The target was an HPt domain-containing protein from Cyanophyceae.

Target sequence: MIEDEELRSLYKIAGEEHLQNLEAGLLHLEKDPHDLQRLQEVLREAHTLKGDSRMLGVNDVEALTHQIEHILGQLKEDDTVLQNGMSDRLYQGLDAIRQLVKEAIMALKTR

Starting antibody Fv, numbered sequentially along each chain: VH: EVQLVESGGGLVQPGGSLRLSCAASGFTLSDHHMVWVRQAPGKGLEWVAFILISLSITYYADTMKGRFTISRDNSKNTLYLQMNSLRAEDTAVYYCTRAYVDEDEEEVWGQGTLVTVSS VL: DIQMTQSPSSLSASVGDRVTITCSASSSGDYLYWYQQKPGKSPKPWIYRASNLASGVPSRFSGSGSGTDFTLTISSLQPEDFATYYCQHGVLTPLTFGQGTKVEIK

Here is the predicted structure of the unmutated complex.
Amino acid sequence: MIEDEELRSLYKIAGEEHLQNLEAGLLHLEKDPHDLQRLQEVLREAHTLKGDSRMLGVNDVEALTHQIEHILGQLKEDDTVLQNGMSDRLYQGLDAIRQLVKEAIMALKTR
Amino acid sequence: EVQLVESGGGLVQPGGSLRLSCAASGFTLSDHHMVWVRQAPGKGLEWVAFILISLSITYYADTMKGRFTISRDNSKNTLYLQMNSLRAEDTAVYYCTRAYVDEDEEEVWGQGTLVTVSS
Amino acid sequence: DIQMTQSPSSLSASVGDRVTITCSASSSGDYLYWYQQKPGKSPKPWIYRASNLASGVPSRFSGSGSGTDFTLTISSLQPEDFATYYCQHGVLTPLTFGQGTKVEIK
């Protein structure tokens, strides 16, 4: 949980935007796994969410985003990465990250 | 290879303004978290401001809020620190740093640039 | 906010001595970083993520600890190790350095 209220607000805005872009990018890459420009954009979104999460102490988001970034990075060399249920696993991962981000920004107690 | 070079330091009067630059080479600055850290003569290290990979996340030490602004220009691969309303206690060497991200990348520090705030 | 308490503030030691520096955080954090600084030079990253030596750091240095309590150890002090060592908590709320430990020649 991020203790500072200002940083919680900033992380909420940025984290939700990165998650939305990751989901949209994954949908696109399912249909066109050879779109390397879109892949680079998606990898940058994952890198940014991972890095922001690391620096703000949101380690579970960092770890799960790192795994997603690694899997998606394999599309550079193997256009079959998103087959055999891998897309569904990645969406489950994004849903888990969304819940973890929600928990990290939750203000259940007064500071 | 990977380098950070600070510039823009100098002598300035109290109440004055100064903009520090940190030119990055060997890596893309916008892919990393960047931090300004300062060290007053004979004193320890003090963080000043950071900018995360996400441009919407900037944060400042309490004594710098409202006076200092961290920013970057990705087209020039350069980090900035705009310092306004300078005080004598802002006298320090200012370092630009690339914060550690993961096991494949090392933290990088520049050589520092001296800011002296004196009448 | 995380407070970092570094101990001792200074120490005097002889070449060959085993030296231990501690850093305590006021709350459990993520990672701890150590820096070495010699007079007139910028700080050098020394140990990252509590226990990993930065590139070029001699194996006589080690870091340990987790949670709130961390140590930097020099197994056999060498002349080039006389410097000031800083710890830093790697979480940006707030990004806080310890006050430093000056290691001097006895």

The structures here were computed, and every verdict on binding came from assessing those models rather than from a measurement.

The first round paired VH D31→E with VH H33→K, and the binder likely ranked far below the starting design. In CDR-H1, D31 had formed a salt bridge with target R44, while H33 had hydrogen-bonded to the backbone of target G51 and rested against D52 and M55. The variant could not be placed reliably on the target. A long, charged lysine may have suited that close fit poorly, but neither edit was tested alone.

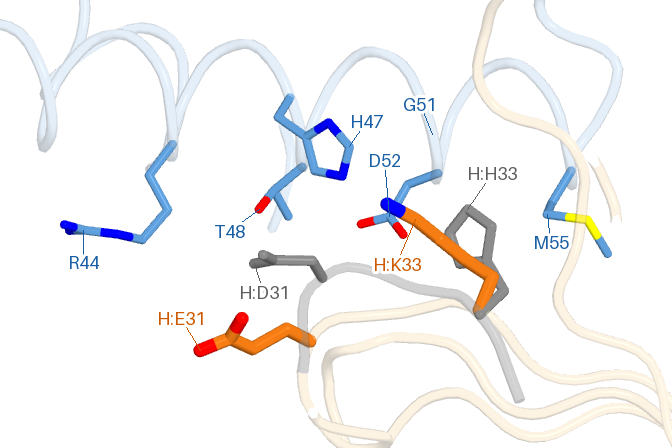
VH H33→K and D31→E near target R44, H47, G51 and M55, with old side chains gray, new ones orange and target residues blue. Each close-up shows one of several predicted models, with close polar atoms joined by dashes; the text counts only contacts that most of the models share.

Round two combined VH H33→N with VL T93→S, which was expected to strengthen the complex. Asparagine's small, neutral amide kept the hydrogen bond to target G51 and the contact with M55, while giving up histidine's other packing. In CDR-L3, serine only grazed target D4 and L7, where threonine had sat snugly. Elsewhere, VH E105 gained a hydrogen bond to target H47. The smaller residues may have let the loops settle better, and both entered the working design.

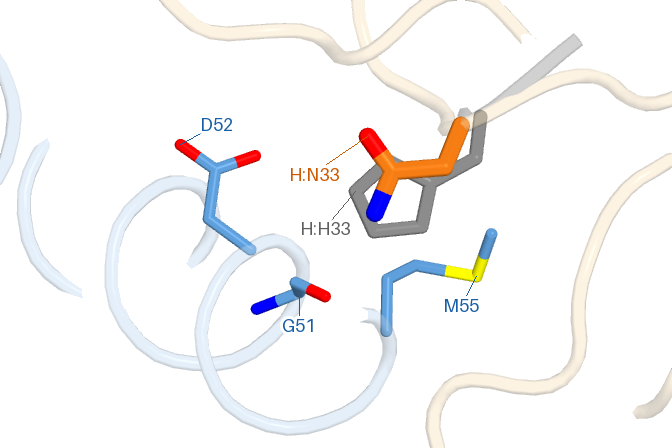
VH H33→N beside target G51, D52 and M55.

In round three, there was reason to expect that VL Y33→H made binding neither stronger nor weaker. Histidine preserved this CDR-L1 position's hydrogen bond to target R54 but lost the tyrosine's packing against it, which apparently mattered little. Tyrosine stayed.

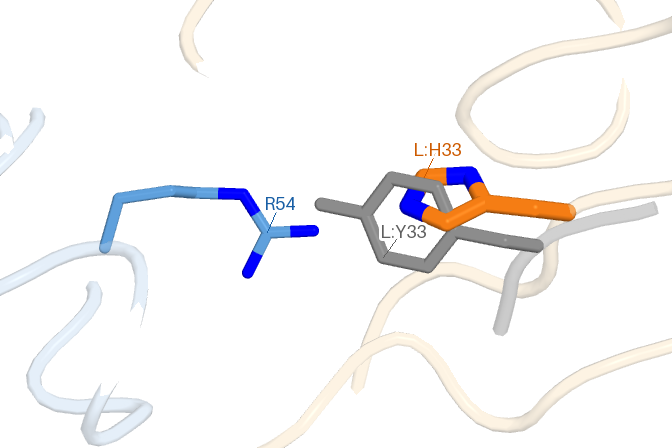
VL Y33→H beside target R54.

Round four tried VH I57→T, and predicted affinity was about level with the working design. Both side chains lay against target L10 from CDR-H2. Threonine is branched like isoleucine and retains a methyl group, which may have been enough for this contact. The edit was not kept.

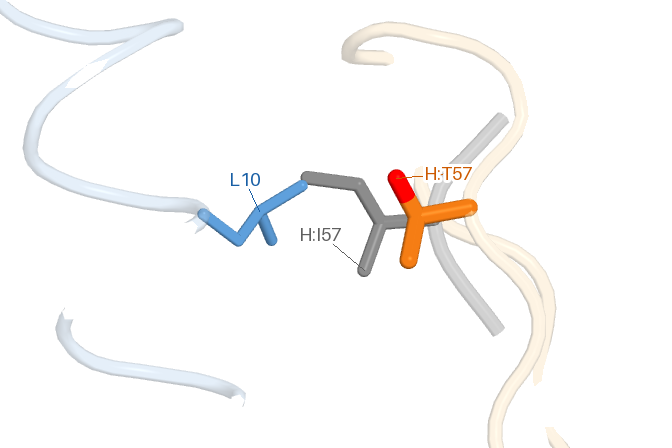
VH I57→T beside target L10.

With VH Y100→P in round five, the binder likely ranked above the working design. Tyrosine had leaned on target R54 from CDR-H3, whereas proline hydrogen-bonded to it through the backbone. Neighboring VH V101 and D102 gained packing against target H47 and K50, respectively, although VL Y33 lost its hold on R54 and VH E105 its bond to H47. Proline restricts the backbone and may have favored a better-fitting loop shape. It was carried forward.

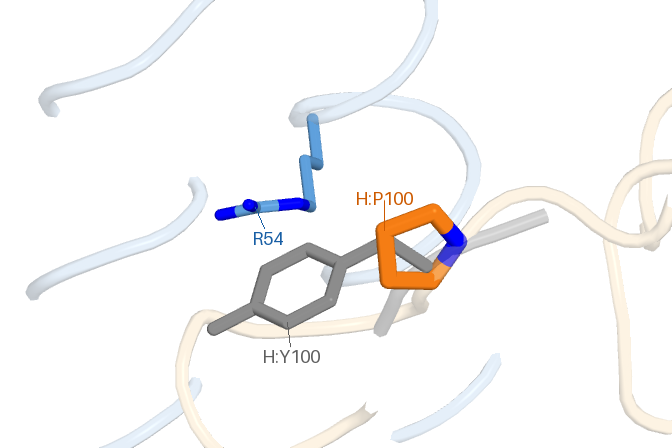
VH Y100→P beside target R54.

Round six brought VH D31→K and VH E103→V, together expected to weaken the complex. Lysine kept the backbone hydrogen bond to target H47 but replaced the salt bridge to R44 with a positive charge. Valine removed a CDR-H3 acid that had loosely approached target R54, and VH D102 lost packing against target K50 and H66. Making the binder more positive near these basic residues plausibly hurt, and the pair was dropped.

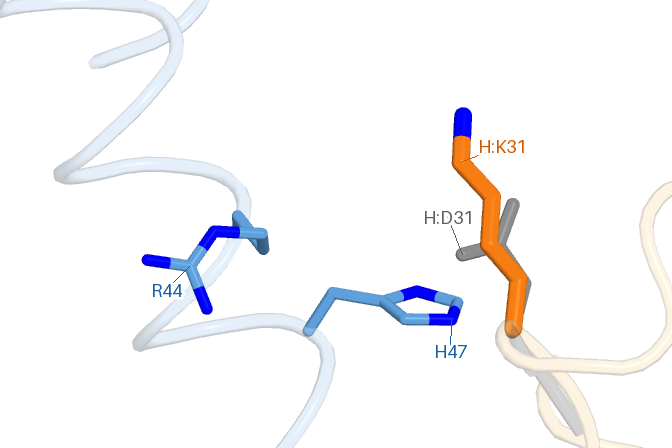
VH D31→K beside target R44 and H47.

For round seven's VH D31→A and VL G90→S, there was reason to expect little change in binding. Alanine also gave up the salt bridge to target R44 and kept the backbone bond to H47. In CDR-L3, glycine had only brushed target M55, and serine made no consistent contact. The salt bridge thus looked dispensable, suggesting that its loss alone did not explain round six. Neither edit was kept.

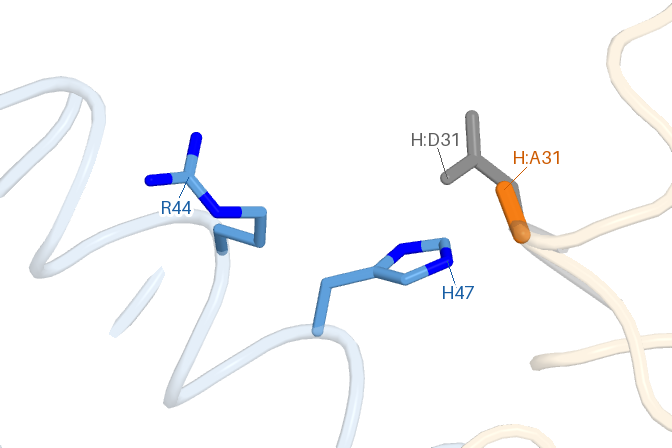
VH D31→A beside target R44 and H47.

Round eight tested VH F50→L with VH I57→L, and modelled affinity was neither raised nor lowered. In CDR-H2, F50 had spanned target L7, M55 and L56, but leucine reached only M55. Meanwhile, VH L57 held on to target L10 and added I13. Hydrophobic contact gained in one place may have offset that lost in another. The working design stood.

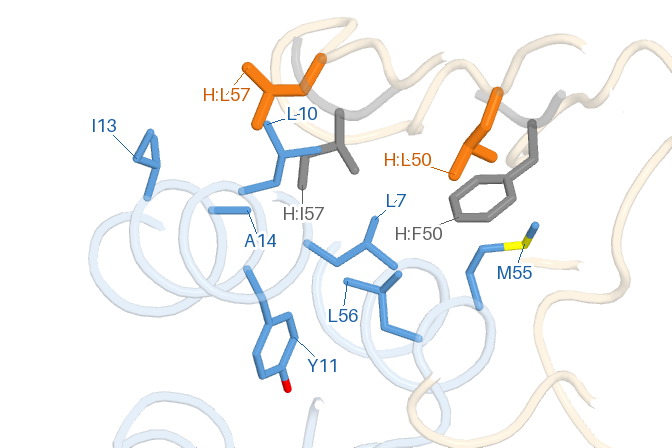
VH I57→L and F50→L among target L7, L10, I13, M55 and L56.

With VH Y59→R and VL Y33→I in round nine, the binder likely ranked alongside the working design. In CDR-H2, arginine turned tyrosine's hydrogen bond to target D4 into a salt bridge and still lay against L7. VL Y33 was by then only skimming target R54, so isoleucine lost little by making no lasting contact. The new charge pairing brought no evident net benefit, and both edits were set aside.

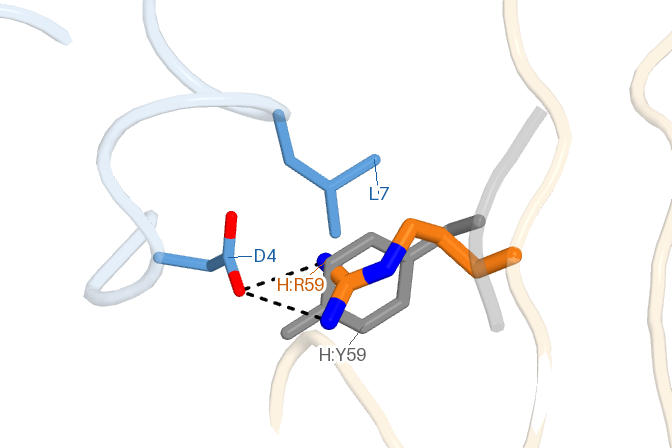
VH Y59→R beside target D4 and L7.

Round ten's VH S30→K and VH D102→G were expected to weaken the complex. In CDR-H1, S30 had made a backbone hydrogen bond to target R44, and lysine instead put like charges close together. Glycine erased D102's salt bridge to target K50 and its packing against K50 and H66. Repulsion, lost attraction or a floppier CDR-H3 could each have contributed. Neither edit was adopted.

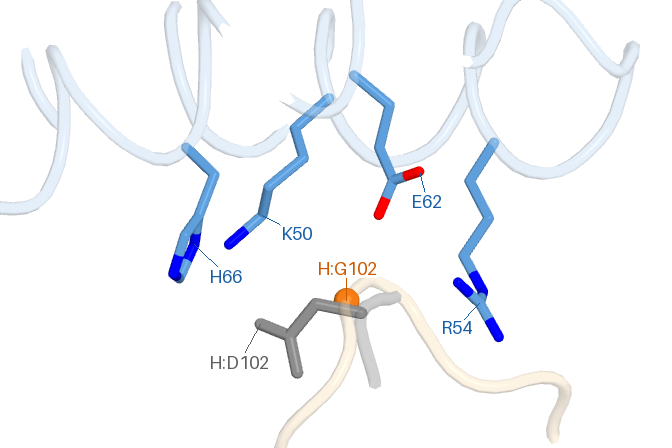
VH D102→G near target K50, R54, E62 and H66.

In round eleven, there was reason to expect that VH A99→V left binding much as it was. At the base of CDR-H3, valine pressed against target M55, which alanine had scarcely reached. Other binder residues already surrounded that methionine, perhaps leaving little to gain. Alanine remained.

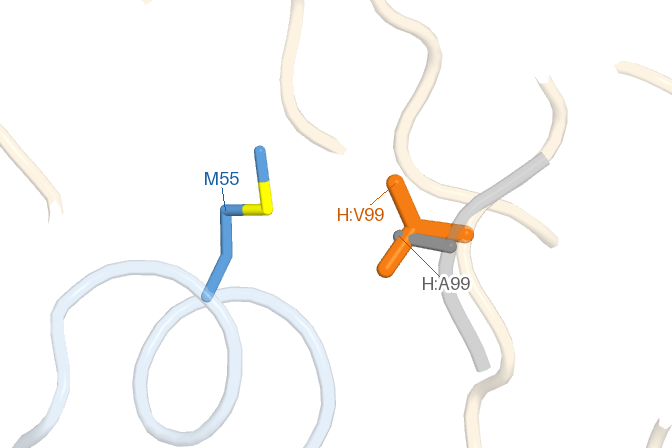
VH A99→V beside target M55.

Round twelve tried VH F50→K, and predicted affinity again held steady. Lysine lost the ring's packing against target L7, M55 and L56, retaining just a glancing contact with M55. VH Y59 lost its hydrogen bond to target D4, while VL Y33 regained one to R54. The contacts did not readily explain why a charge was tolerated by this greasy patch. The edit was left out.

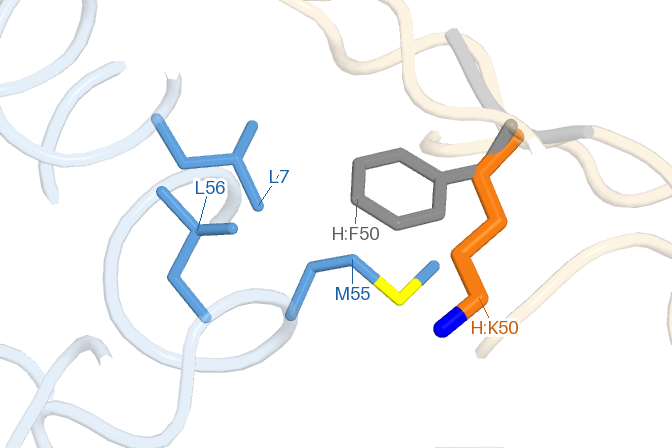
VH F50→K near target L7, M55 and L56.

With VL Y31→I and VL G90→W in round thirteen, the binder likely ranked level with the working design. Isoleucine loosened the CDR-L1 tyrosine's contact with target N59, while tryptophan reached across to lie against target M55. As in round eleven, extra bulk at M55 came with no net gain, though here the edits could have cancelled out. Neither was kept.

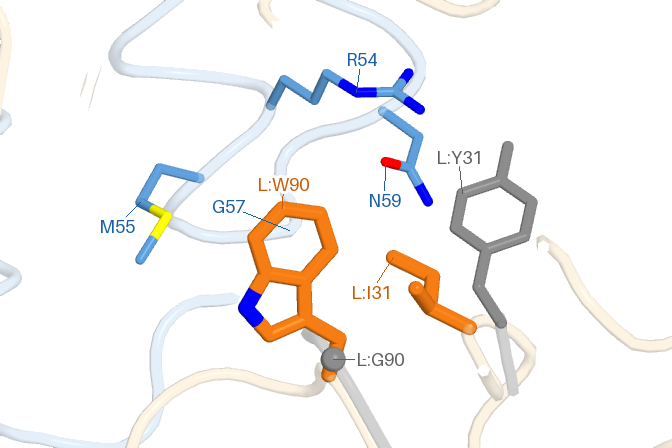
VL Y31→I and G90→W near target R54, M55, G57 and N59.

Round fourteen's VH S54→H was expected to leave the complex about as stable as before. From CDR-H2, serine had hydrogen-bonded to target H18 and D52. Histidine traded those bonds for packing against target A14 and H18, and VH D104 gained a hydrogen bond to target H66. The exchange appeared roughly even, and serine stayed.

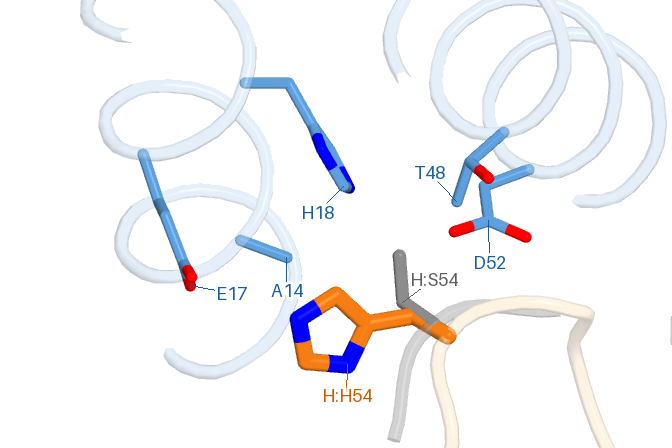
VH S54→H near target A14, H18 and D52.

In round fifteen, there was reason to expect that VH F50→L with VH I53→N made binding weaker. This time leucine had no stable target contact. Asparagine still met target T48 but lost the backbone hydrogen bond that I53 had made to D52, and VH P100 lost its bond to target R54. Since F50→L had been tolerated in round eight, suspicion fell on the polar replacement for I53, although that earlier round had a different partner edit. The pair was discarded.

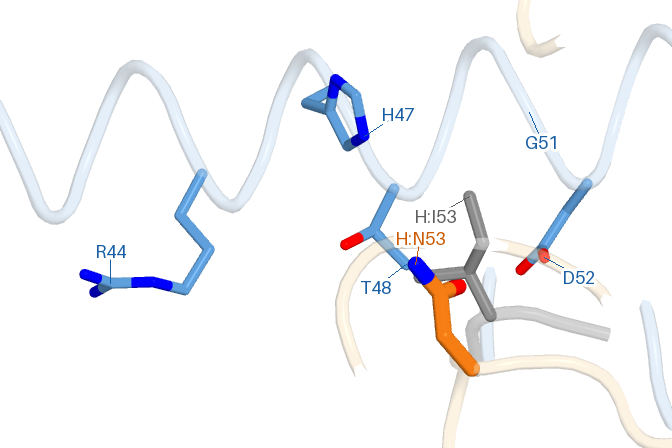
VH I53→N near target H47, T48, G51 and D52.

Round sixteen combined VH E103→D with VL L92→G, and predicted affinity rose relative to the working design. Glutamate had hovered near target R54 and E62, whereas the shorter aspartate formed a salt bridge with R54. In CDR-L3, L92 no longer had a consistent contact, and glycine lightly touched target L56. The salt bridge was a plausible source of the gain, but removing an idle leucine may also have helped. Both edits were kept.

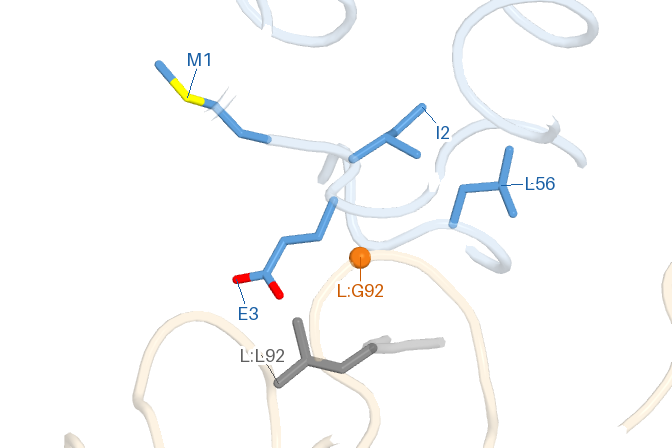
VL L92→G near target M1, I2, E3 and L56, with the old binder overlaid on the new pose.

That design was the best overall, carrying VH H33→N, Y100→P and E103→D along with VL L92→G and T93→S. Its interface was modelled with confidence, and it was predicted to bind far better than the starting antibody.

Final sequence: VH: EVQLVESGGGLVQPGGSLRLSCAASGFTLSDHNMVWVRQAPGKGLEWVAFILISLSITYYADTMKGRFTISRDNSKNTLYLQMNSLRAEDTAVYYCTRAPVDDDEEEVWGQGTLVTVSS VL: DIQMTQSPSSLSASVGDRVTITCSASSSGDYLYWYQQKPGKSPKPWIYRASNLASGVPSRFSGSGSGTDFTLTISSLQPEDFATYYCQHGVGSPLTFGQGTKVEIK

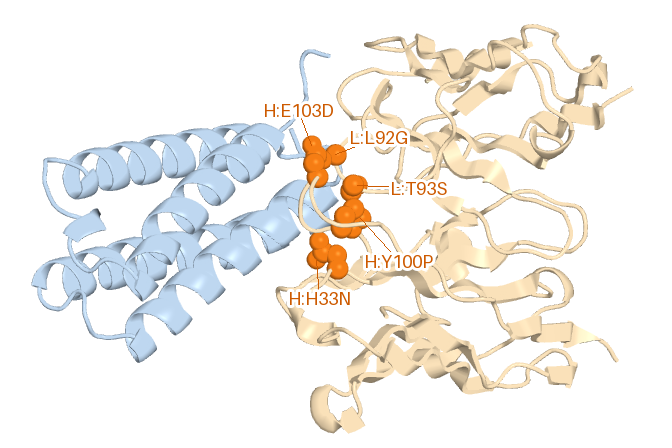
The final complex, with the target pale blue, the binder pale orange and side chains that differ from the start as orange spheres.

Taken together, the predictions favored a binder that met the target's basic residues with a well-shaped, acidic CDR-H3. That meant proline at VH 100, the only edit to improve the design unaccompanied, and aspartates at VH 102 and 103 facing target K50 and R54. They also favored a small, neutral hydrogen-bonding residue at VH 33 for the backbone of target G51, and compact residues at VL 92 and 93, though these all arrived in paired edits.

CDR-H2 supplied much of the remaining interface. VH F50, L52 and I57 covered the hydrophobic patch of target L7, L10, M55 and L56, while VH I53 met target T48 and VH S54 bonded to H18 and D52. VH 50, 54, 57 and 59 tolerated substitution, but I53 looked safer left hydrophobic. Extra bulk against target M55 brought no predicted gain. The models argued most consistently against lysine at VH 30, 31 or 33 and against stripping acids from CDR-H3, with the caveat that each such change had been tested alongside another.